# Minibinder design review: a DUF4143 domain-containing protein

The target is a DUF4143 domain-containing protein from Pseudomonadota.

Target sequence: MIENLLVCASTKAQGYFYRTSGGAEIDLLLSWPDGSLWAIEIKRSLSPKLERGFHAACADLAPTRKFVVYPGAERYRLAADIEAISLEDMATELVAATS

Starting binder: GPSDSSKLYPPFPRDGKGLVDASASAKARQKYLERLLSDSASFLMLFVNAKEISVVDGKMSAIADVNGVRYRVDADSKKRTVSVRELQ

Modelled complex:
Amino acid sequence: MIENLLVCASTKAQGYFYRTSGGAEIDLLLSWPDGSLWAIEIKRSLSPKLERGFHAACADLAPTRKFVVYPGAERYRLAADIEAISLEDMATELVAATS
Amino acid sequence: GPSDSSKLYPPFPRDGKGLVDASASAKARQKYLERLLSDSASFLMLFVNAKEISVVDGKMSAIADVNGVRYRVDADSKKRTVSVRELQ
Repeated sequence: MIENLLVCASTKAQGYFYRTSGGAEIDLLLSWPDGSLWAIEIKRSLSPKLERGFHAACADLAPTRKFVVYPGAERYRLAADIEAISLEDMATELVAATS
Repeated sequence: GPSDSSKLYPPFPRDGKGLVDASASAKARQKYLERLLSDSASFLMLFVNAKEISVVDGKMSAIADVNGVRYRVDADSKKRTVSVRELQ
């Protein structure tokens, strides 16, 4: 018997992905209780590059924070309000947001 | 704001592989979760809602409750490994 049971018992944040037929997409959206919305894109390149689909999705959703998680260690501003960040540093940000 | 995001976006996990077979053995459930959590987005989603979270020197650990079963999750971002152990 297979049930839809991958449920974290959670009150911290709700997670989603976003994809439209028009090609807008975001790998992970986190919706926080205060109404904040974080957009997180996953890239495998050490020189990550955001695609049109991510920008289209951000125009649709107006997230309050935007991140690109990539395999490098440096945390830097990839574009205006978009930070490139390691998986470890992203996890640290999540801990800080839930404290 | 995005208070209506559940109406506009599919719930996580995005690939349909997020279902844990409750009738599977503990070893099978652990292997499934290890595979799921090797995806960074799935990892971050589970991690944000976990307990006893630790992040030190690229080593990340937490206690996650999935369908009433507790798991110790250990990940190493430098080695790109994830292990999952059911807690008795």

All structures and outcomes here were computed rather than measured, so each change in binding reflects how a prediction model judged that variant's interface.

## Helix 2 and the binder's loops

Round 1 applied p.Ala41Ser and p.Ala50Glu to the starting binder, the initial reference. Ala41, in helix 2, grazed target Asp27, Leu28 and Ile42, while the backbone of loop residue Ala50 hydrogen-bonded to target Lys12. The variant was a far poorer predicted binder and had no reliable placement on the target. Added polarity may have been costly, but either mutation could have been responsible.

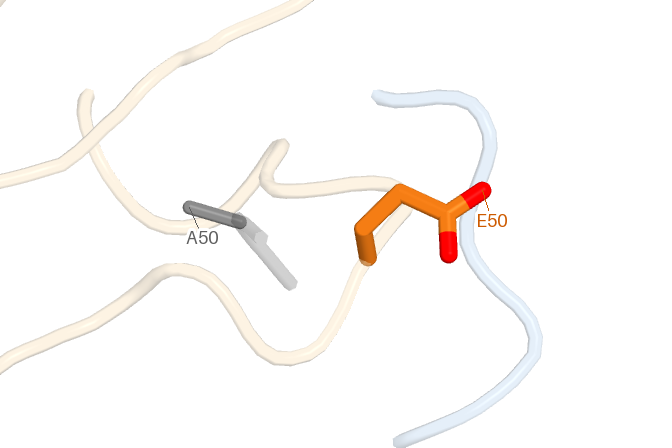
Binder p.Ala50Glu overlaid on the reference pose, with the old side chain gray, the new one orange and no target residue (blue in these close-ups) near enough to draw. Each close-up shows one of several predicted models, with close polar atoms joined by dashes; the text counts only contacts that most of the models share.

Round 2 paired p.Phe12Leu, in the binder's long N-terminal loop, with p.Leu33Phe in helix 1. The original residues only brushed target Gly15 and Leu6, respectively. The modelled interface deteriorated sharply, leaving the binding mode uncertain. Such faint contacts did not explain the loss.

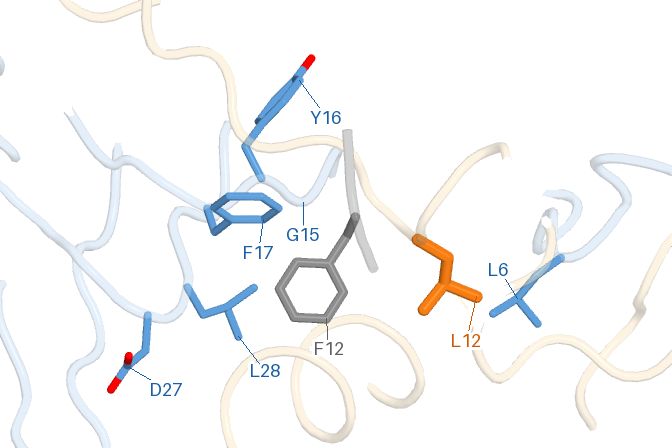
Binder p.Phe12Leu overlaid on the reference pose, near target Leu6, Gly15, Tyr16 and Phe17.

Round 3 introduced p.Asn49Phe and p.Ser77Ala. Asn49, at the end of helix 2, lay against target Ser10 and hydrogen-bonded to the backbone of target Ala13; loop residue Ser77 skimmed target Glu88. The calculation strongly disfavored the pair and gave no dependable complex. Phenylalanine cannot reproduce the amide's hydrogen bond, which offered one plausible cause.

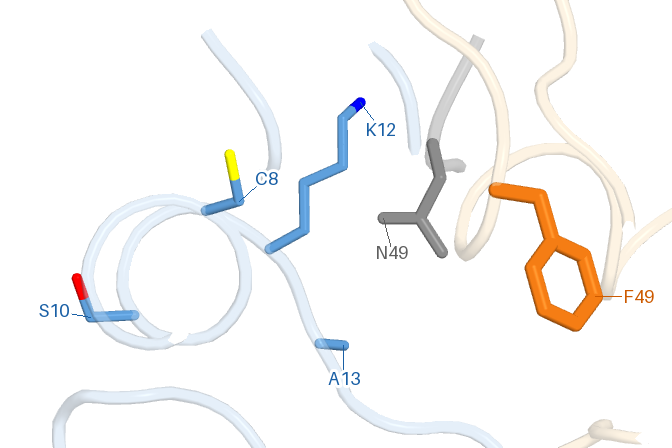
Binder p.Asn49Phe beside target Cys8, Ser10, Lys12 and Ala13.

In round 4, p.Phe12Tyr accompanied p.Ala41His. Phe12 had marginal contact with target Gly15, as did Ala41 with target Asp27, Leu28 and Ile42. This variant ranked far lower, and its position was unresolved. Both variants altering Ala41 had made it larger and more polar, hinting at a tight, nonpolar site, though neither isolated that position.

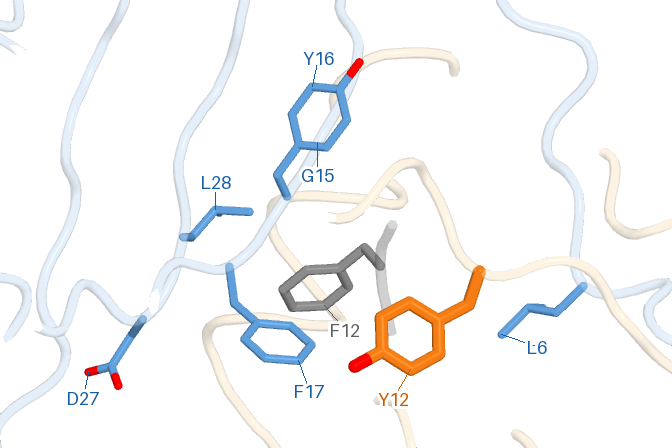
Binder p.Phe12Tyr overlaid on the reference pose, near target Gly15, Phe17, Asp27 and Leu28.

## The binder's strands and helices

Round 5 combined p.Val55Glu in strand 1 with p.Val66Trp in strand 2. Val55 rested on target Glu88 and Ala91, and Val66 on target Leu6. Together the mutations were predicted to be strongly deleterious, and no convincing pose emerged. A carboxylate next to target Glu88 could have been repelled, although the bulky tryptophan may also have contributed.

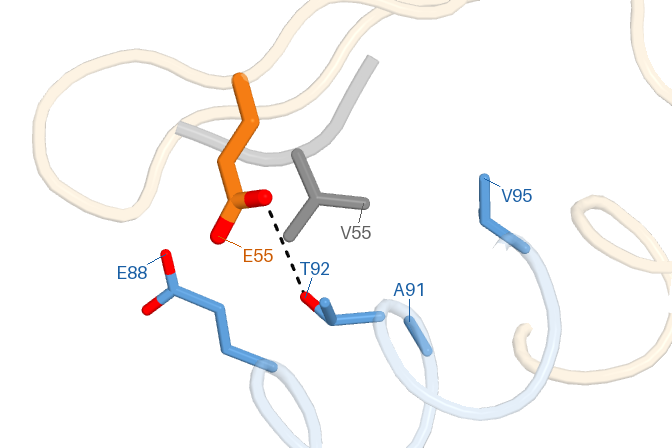
Binder p.Val55Glu beside target Glu88, Ala91, Thr92 and Val95.

Round 6 brought p.Pro2Leu and p.Leu33Thr. Pro2, near the binder's N-terminus, had no persistent target partner, and Leu33 was just within reach of target Leu6. The result was a much poorer predicted binder that could not be placed with confidence. The contacts gave little explanation; Leu33, also replaced in round 2, may have supported the binder's own fold.

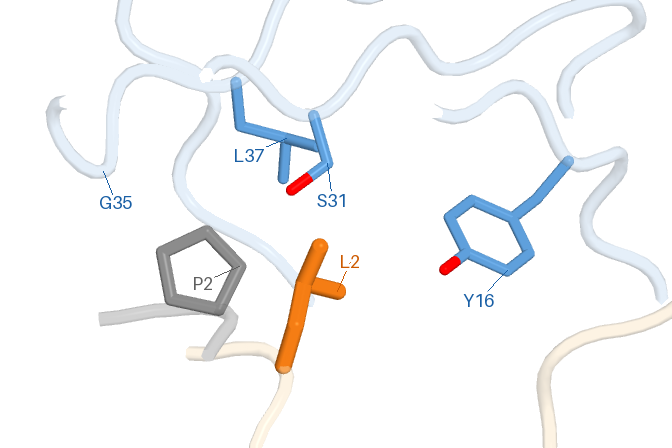
Binder p.Pro2Leu overlaid on the reference pose, near target Tyr16, Ser31, Gly35 and Leu37.

Round 7 tested p.Ala22Phe with p.Leu44Tyr. Loop residue Ala22 made no lasting target contact, whereas Leu44 in helix 2 nestled against target Leu87, Met90 and Leu94. The variant ranked much lower and lacked a trustworthy pose. That hydrophobic patch may have had no room for a rigid ring with a hydroxyl, though an effect of binder Phe22 could not be excluded.

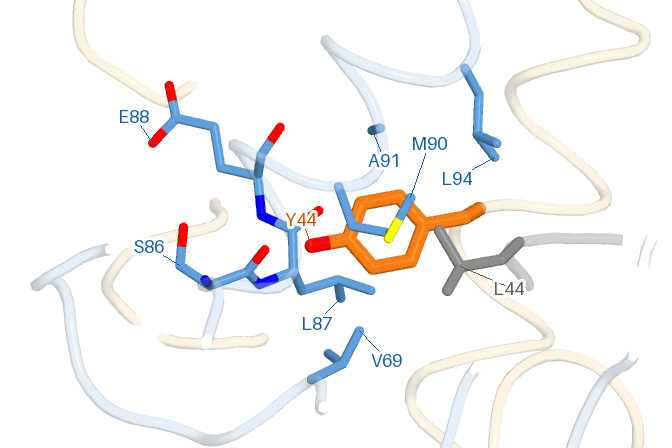
Binder p.Leu44Tyr overlaid on the reference pose, near target Leu87, Met90, Ala91 and Leu94.

Round 8 joined p.Asn49Tyr to p.Asn67Ile. Asn49 held its contacts with target Ser10 and the Ala13 backbone, and loop residue Asn67 lightly touched target Leu5 and Val7. The modelled interface deteriorated greatly. In a shifted pose, Tyr49 met target Ala9 and hydrogen-bonded to the Gly15 backbone, while Ile67 had no stable partner. Binder Met45 gained target Leu28 and Leu30, but binder Val48 lost target Trp32 and binder Val55 lost target Ala91. With round 3, this suggested that an aromatic ring fitted position 49 poorly.

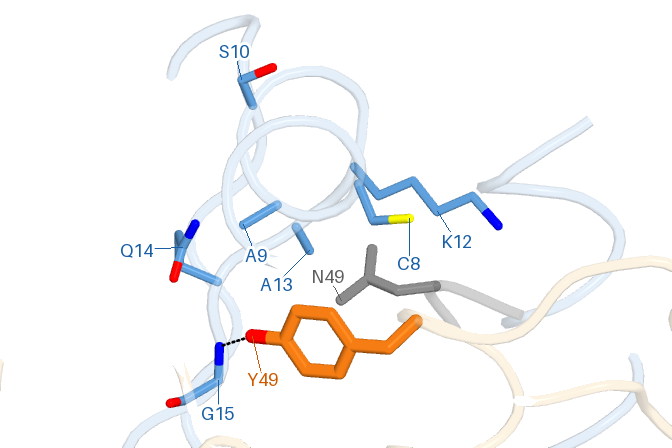
Binder p.Asn49Tyr beside target Ala9, Ser10, Ala13 and Gly15.

## The target's strands and C-terminal helix

Round 9 made p.Tyr9His in the N-terminal loop and p.Ser40Pro near the start of helix 2. Tyr9 lay against target Phe17, and Ser40 against target Ile42. The variant was a better predicted binder and became the reference. Both contacts persisted, and His9 added a backbone-to-backbone hydrogen bond with target Phe17. Binder Ala41 also settled onto target Ile42, and binder Val66 onto target Cys8. Histidine may have let the loop pair with the target strand, while proline may have stiffened the helix start and suited its nonpolar neighbor. Their contributions could not be separated.

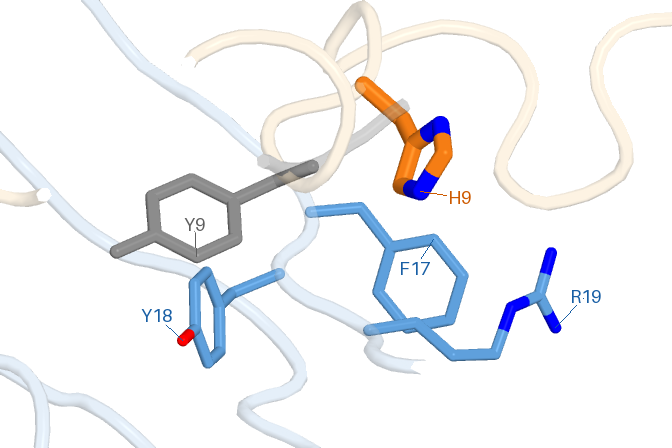
Binder p.Tyr9His, with the old binder overlaid on the new pose, beside target Phe17, Tyr18 and Arg19.

Round 10 added p.Met45Ala in helix 2 and p.Ile53Lys in the following loop. Met45 had contacted target Gly15, and Ile53 target Val95. The modelled interface improved, so both mutations were carried into the reference. Ala45 sat against target Leu28, while Lys53 kept target Val95 and reached Thr98, forming a hydrogen bond there. Binder Phe47 gained target Leu94 and Val95, and binder Pro11 gained target Tyr16. Binder Phe43 lost target Leu87, and the bond from binder Ala50 to target Lys12 disappeared. The smaller alanine may have let the helix seat differently, and lysine offered both a nonpolar stem and a polar tip; neither was tested alone.

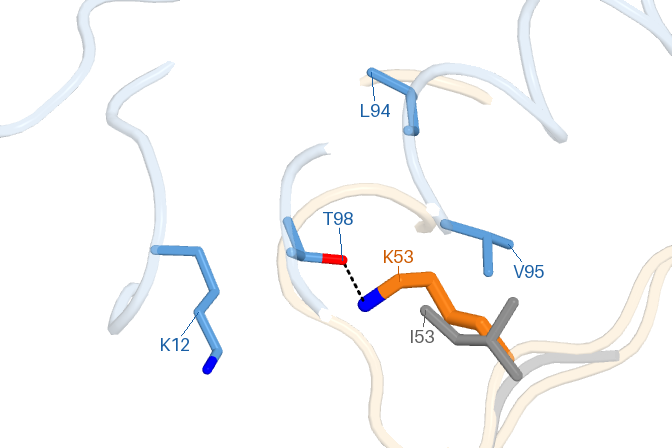
Binder p.Ile53Lys beside target Lys12, Leu94, Val95 and Thr98.

Round 11 changed strand 2 with p.Met60Ile and p.Val66Tyr. Met60 covered target Leu87 and Ala91, while Val66 now only grazed target Leu6, Val7 and Cys8. The pair was predicted to be neutral and was not kept. Ile60 retained both partners, suggesting that another aliphatic residue could serve there. Tyr66 made no consistent contact, and binder Asn49 traded target Ser10 and a backbone hydrogen bond for packing against target Lys12. Tolerance of a ring at position 66 made p.Val55Glu the likelier problem in round 5, although the reference had changed.

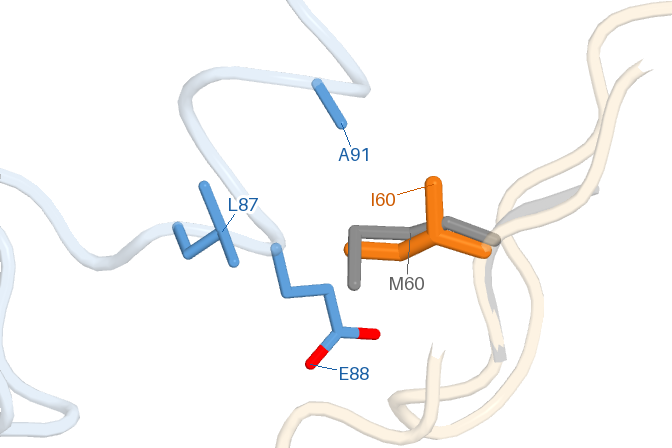
Binder p.Met60Ile beside target Leu87, Glu88 and Ala91.

Round 12 combined p.Leu19Asn and p.Phe47Tyr. Loop residue Leu19 brushed target Ile2 and Glu3, and Phe47 in helix 2 spanned target Ala91, Leu94 and Val95. The variant ranked about level with the reference, which stayed. Asn19 skimmed target Met1, and Tyr47 kept target Ala91 and Leu94 but lost Val95. The shared aromatic ring probably preserved enough packing.

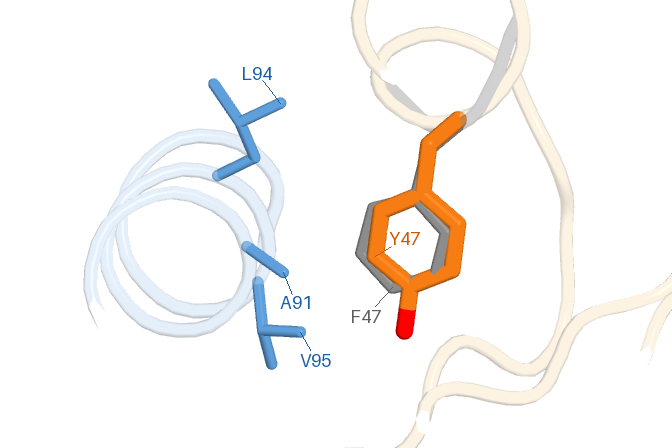
Binder p.Phe47Tyr beside target Ala91, Leu94 and Val95.

## The N-terminal loop and the surface around target Glu88

Round 13 introduced p.Pro11Tyr and p.Val48Glu. Pro11 lay on target Gly15 and Tyr16, and Val48 in helix 2 fitted among target Leu30, Trp32 and Leu94. The calculation heavily disfavored this variant and found no credible arrangement. Burying a charge in that hydrophobic cluster was a likely cost, though replacing proline could also have loosened the loop.

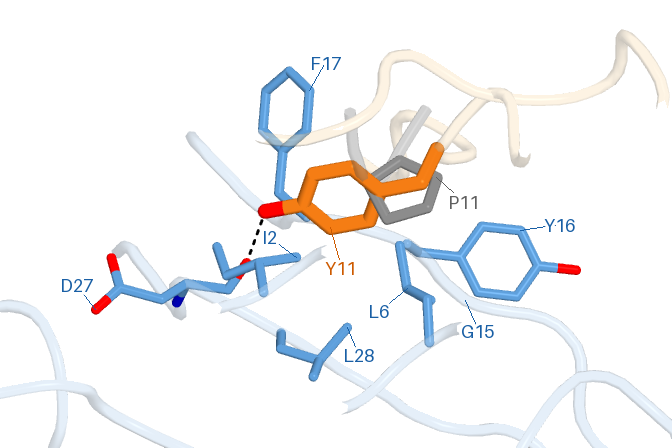
Binder p.Pro11Tyr near target Leu6, Gly15, Tyr16 and Phe17.

Round 14 paired p.Ser77Ala with p.Arg80Lys. Ser77 scarcely reached target Glu88, and Arg80 in strand 4 had no regular target contact. Predicted binding was essentially unchanged, and the reference stood. Ala77 and binder Met60 came to rest on target Glu88, which lost its hydrogen bond to the binder's Gly58 backbone; Lys80 stayed uninvolved. Tolerance of Ala77 here pointed toward p.Asn49Phe as the cause of the loss in round 3.

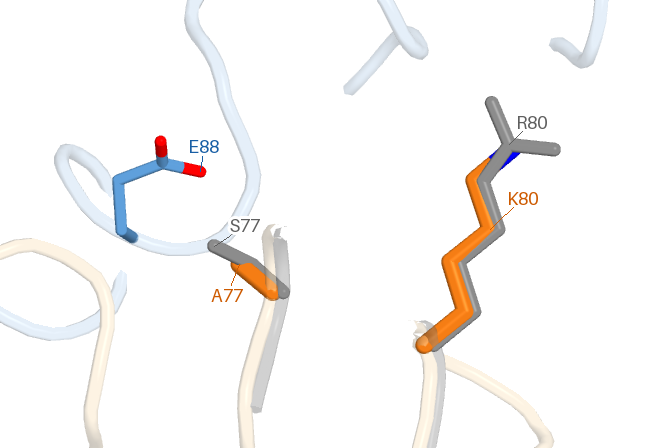
Binder p.Ser77Ala and p.Arg80Lys, with target Glu88.

Round 15 placed two arginines in the N-terminal loop, p.Leu8Arg and p.Leu19Arg. Leu8 leaned on target Tyr16 and Tyr18, while Leu19 was at the fringe of target Ile2 and Glu3. The calculation had no clear preference, so neither was adopted. Arg8 kept both tyrosines and added target Leu29, probably because its long stem could stand in for leucine. Arg19 made no sustained contact, and binder Phe12 and Asn49 lost some of theirs.

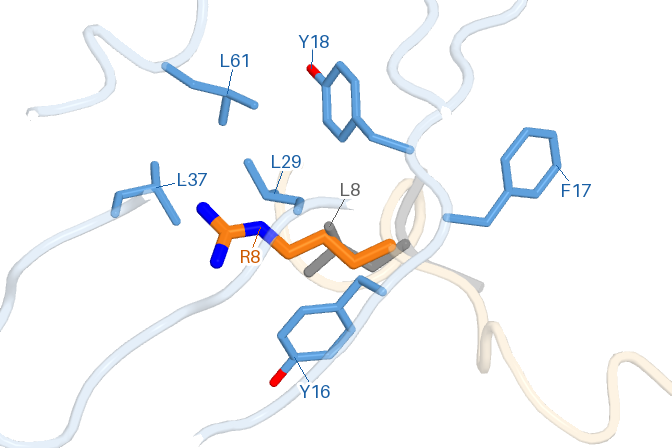
Binder p.Leu8Arg beside target Tyr16, Tyr18 and Leu29.

Round 16 tried p.Phe47Tyr with p.Asp57Glu. Phe47 contacted target Ala91, Leu94 and Val95, and Asp57, in the turn after strand 1, lightly touched target Glu88. The modelled interface held about steady, and the reference was retained. Tyr47 kept only target Ala91, and Glu57 had no stable partner. As in round 12, the hydroxyl appeared to be tolerated without adding anything.

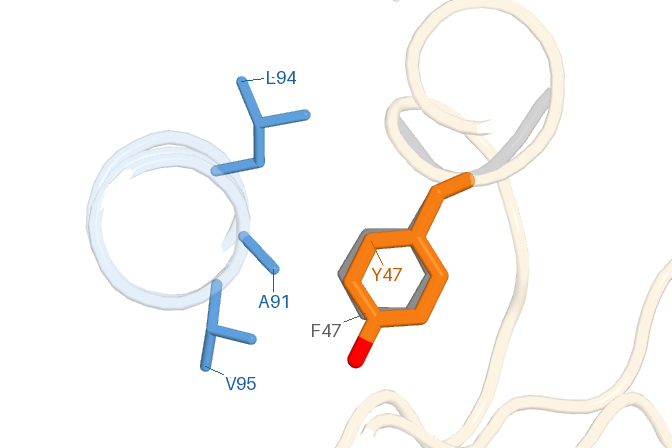
Binder p.Phe47Tyr near target Ala91, Leu94 and Val95.

Round 17 made the loop mutations p.Phe12Val and p.Gly18Asn. Phe12 by now rested on target Leu6 and Cys8, and Gly18 grazed target Asn4. The pair was predicted to be neutral and was set aside. Neither new residue held a target contact. Binder Ala41 gained target Asp27, while binder Arg14, Ala45 and Asn49 lost packing on target Phe17, Leu28 and Ser10, respectively. The ring at position 12 thus seemed dispensable in this reference, which cautioned against blaming it for rounds 2 and 4.

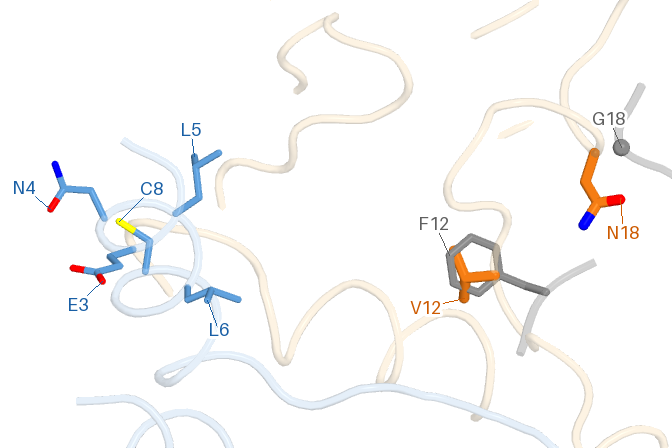
Binder p.Phe12Val and p.Gly18Asn near target Asn4, Leu6 and Cys8.

Round 18 combined p.Lys17Gln and p.Gly58Val. Loop residue Lys17 had no enduring target contact, whereas the Gly58 backbone hydrogen-bonded to target Glu88. The variant ranked far lower, with no well-defined pose. Glycine permits turn geometries that branched valine resists, so distortion of the turn was a plausible, though unisolated, cause.

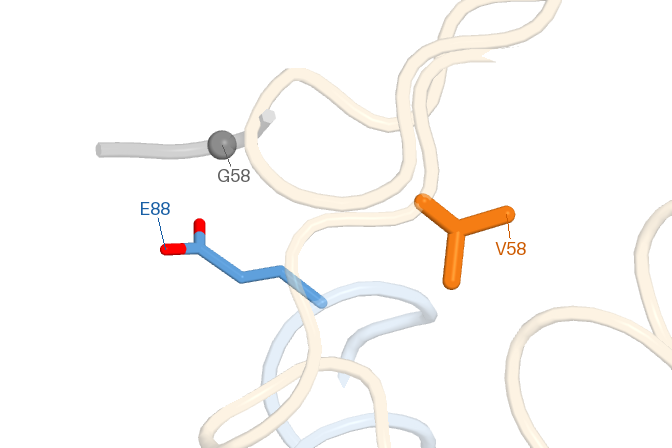
Binder p.Gly58Val overlaid on the reference pose, beside target Glu88.

Round 19 tested p.Val56Ala and p.Asp57Asn. Val56 in strand 1 did not consistently meet the target, and Asp57 only skimmed target Glu88. The variant was neither a better nor a poorer predicted binder, and the reference remained. Ala56 brushed target Glu88, and the Asn57 backbone hydrogen-bonded to it. Removing a negative charge may have eased that approach, but brought no clear predicted gain.

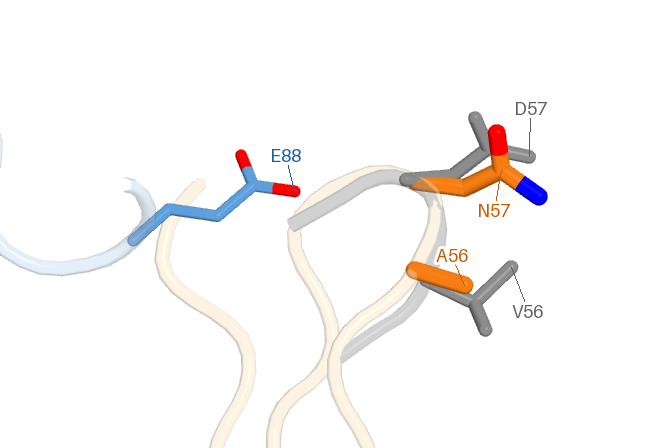
Binder p.Asp57Asn and p.Val56Ala beside target Glu88.

## The whole interface

The best design was the reference from round 10, carrying p.Tyr9His, p.Ser40Pro, p.Met45Ala and p.Ile53Lys. It ranked far higher than the starting binder, and its interface was predicted with confidence.

Final binder: GPSDSSKLHPPFPRDGKGLVDASASAKARQKYLERLLSDPASFLALFVNAKEKSVVDGKMSAIADVNGVRYRVDADSKKRTVSVRELQ

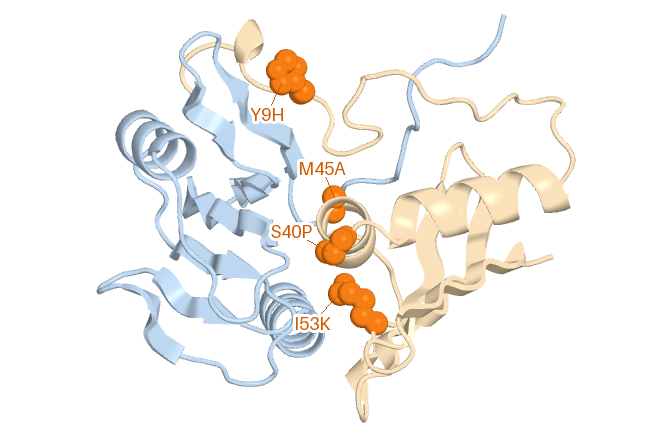
The final complex, with the target pale blue, the binder pale orange and the side chains that differ from the start as orange spheres.

The predictions favored a nonpolar face on binder helix 2: aliphatic Leu44 and Val48 against target Leu30, Trp32, Leu87, Met90 and Leu94, and an aromatic ring at position 47 over target Ala91, Leu94 and Val95. Compact binder residues Pro40, Ala41 and Ala45 met target Ile42 and Leu28. Along the target's C-terminal helix, the favored design had nonpolar residues at binder positions 55 and 60, and Lys53 reaching target Thr98.

Polar contacts surrounded this core. The backbones of binder Lys7 and His9 paired with target Arg19 and Phe17, and binder Arg14 formed a salt bridge with target Asp27. Binder Asn49 bonded to the target backbone at Lys12 and Ala13, binder Asn67 to target Val7, and the binder's Gly58 backbone to target Glu88.

Binder positions 8, 19, 57 and 80 tolerated the substitutions tried. The calculations argued against acidic residues at binder positions 48 and 55, rings at 44 and 49, larger polar residues at 41, and replacing Leu33 or Gly58. Because every mutation came with a partner, each of these preferences remains an inference.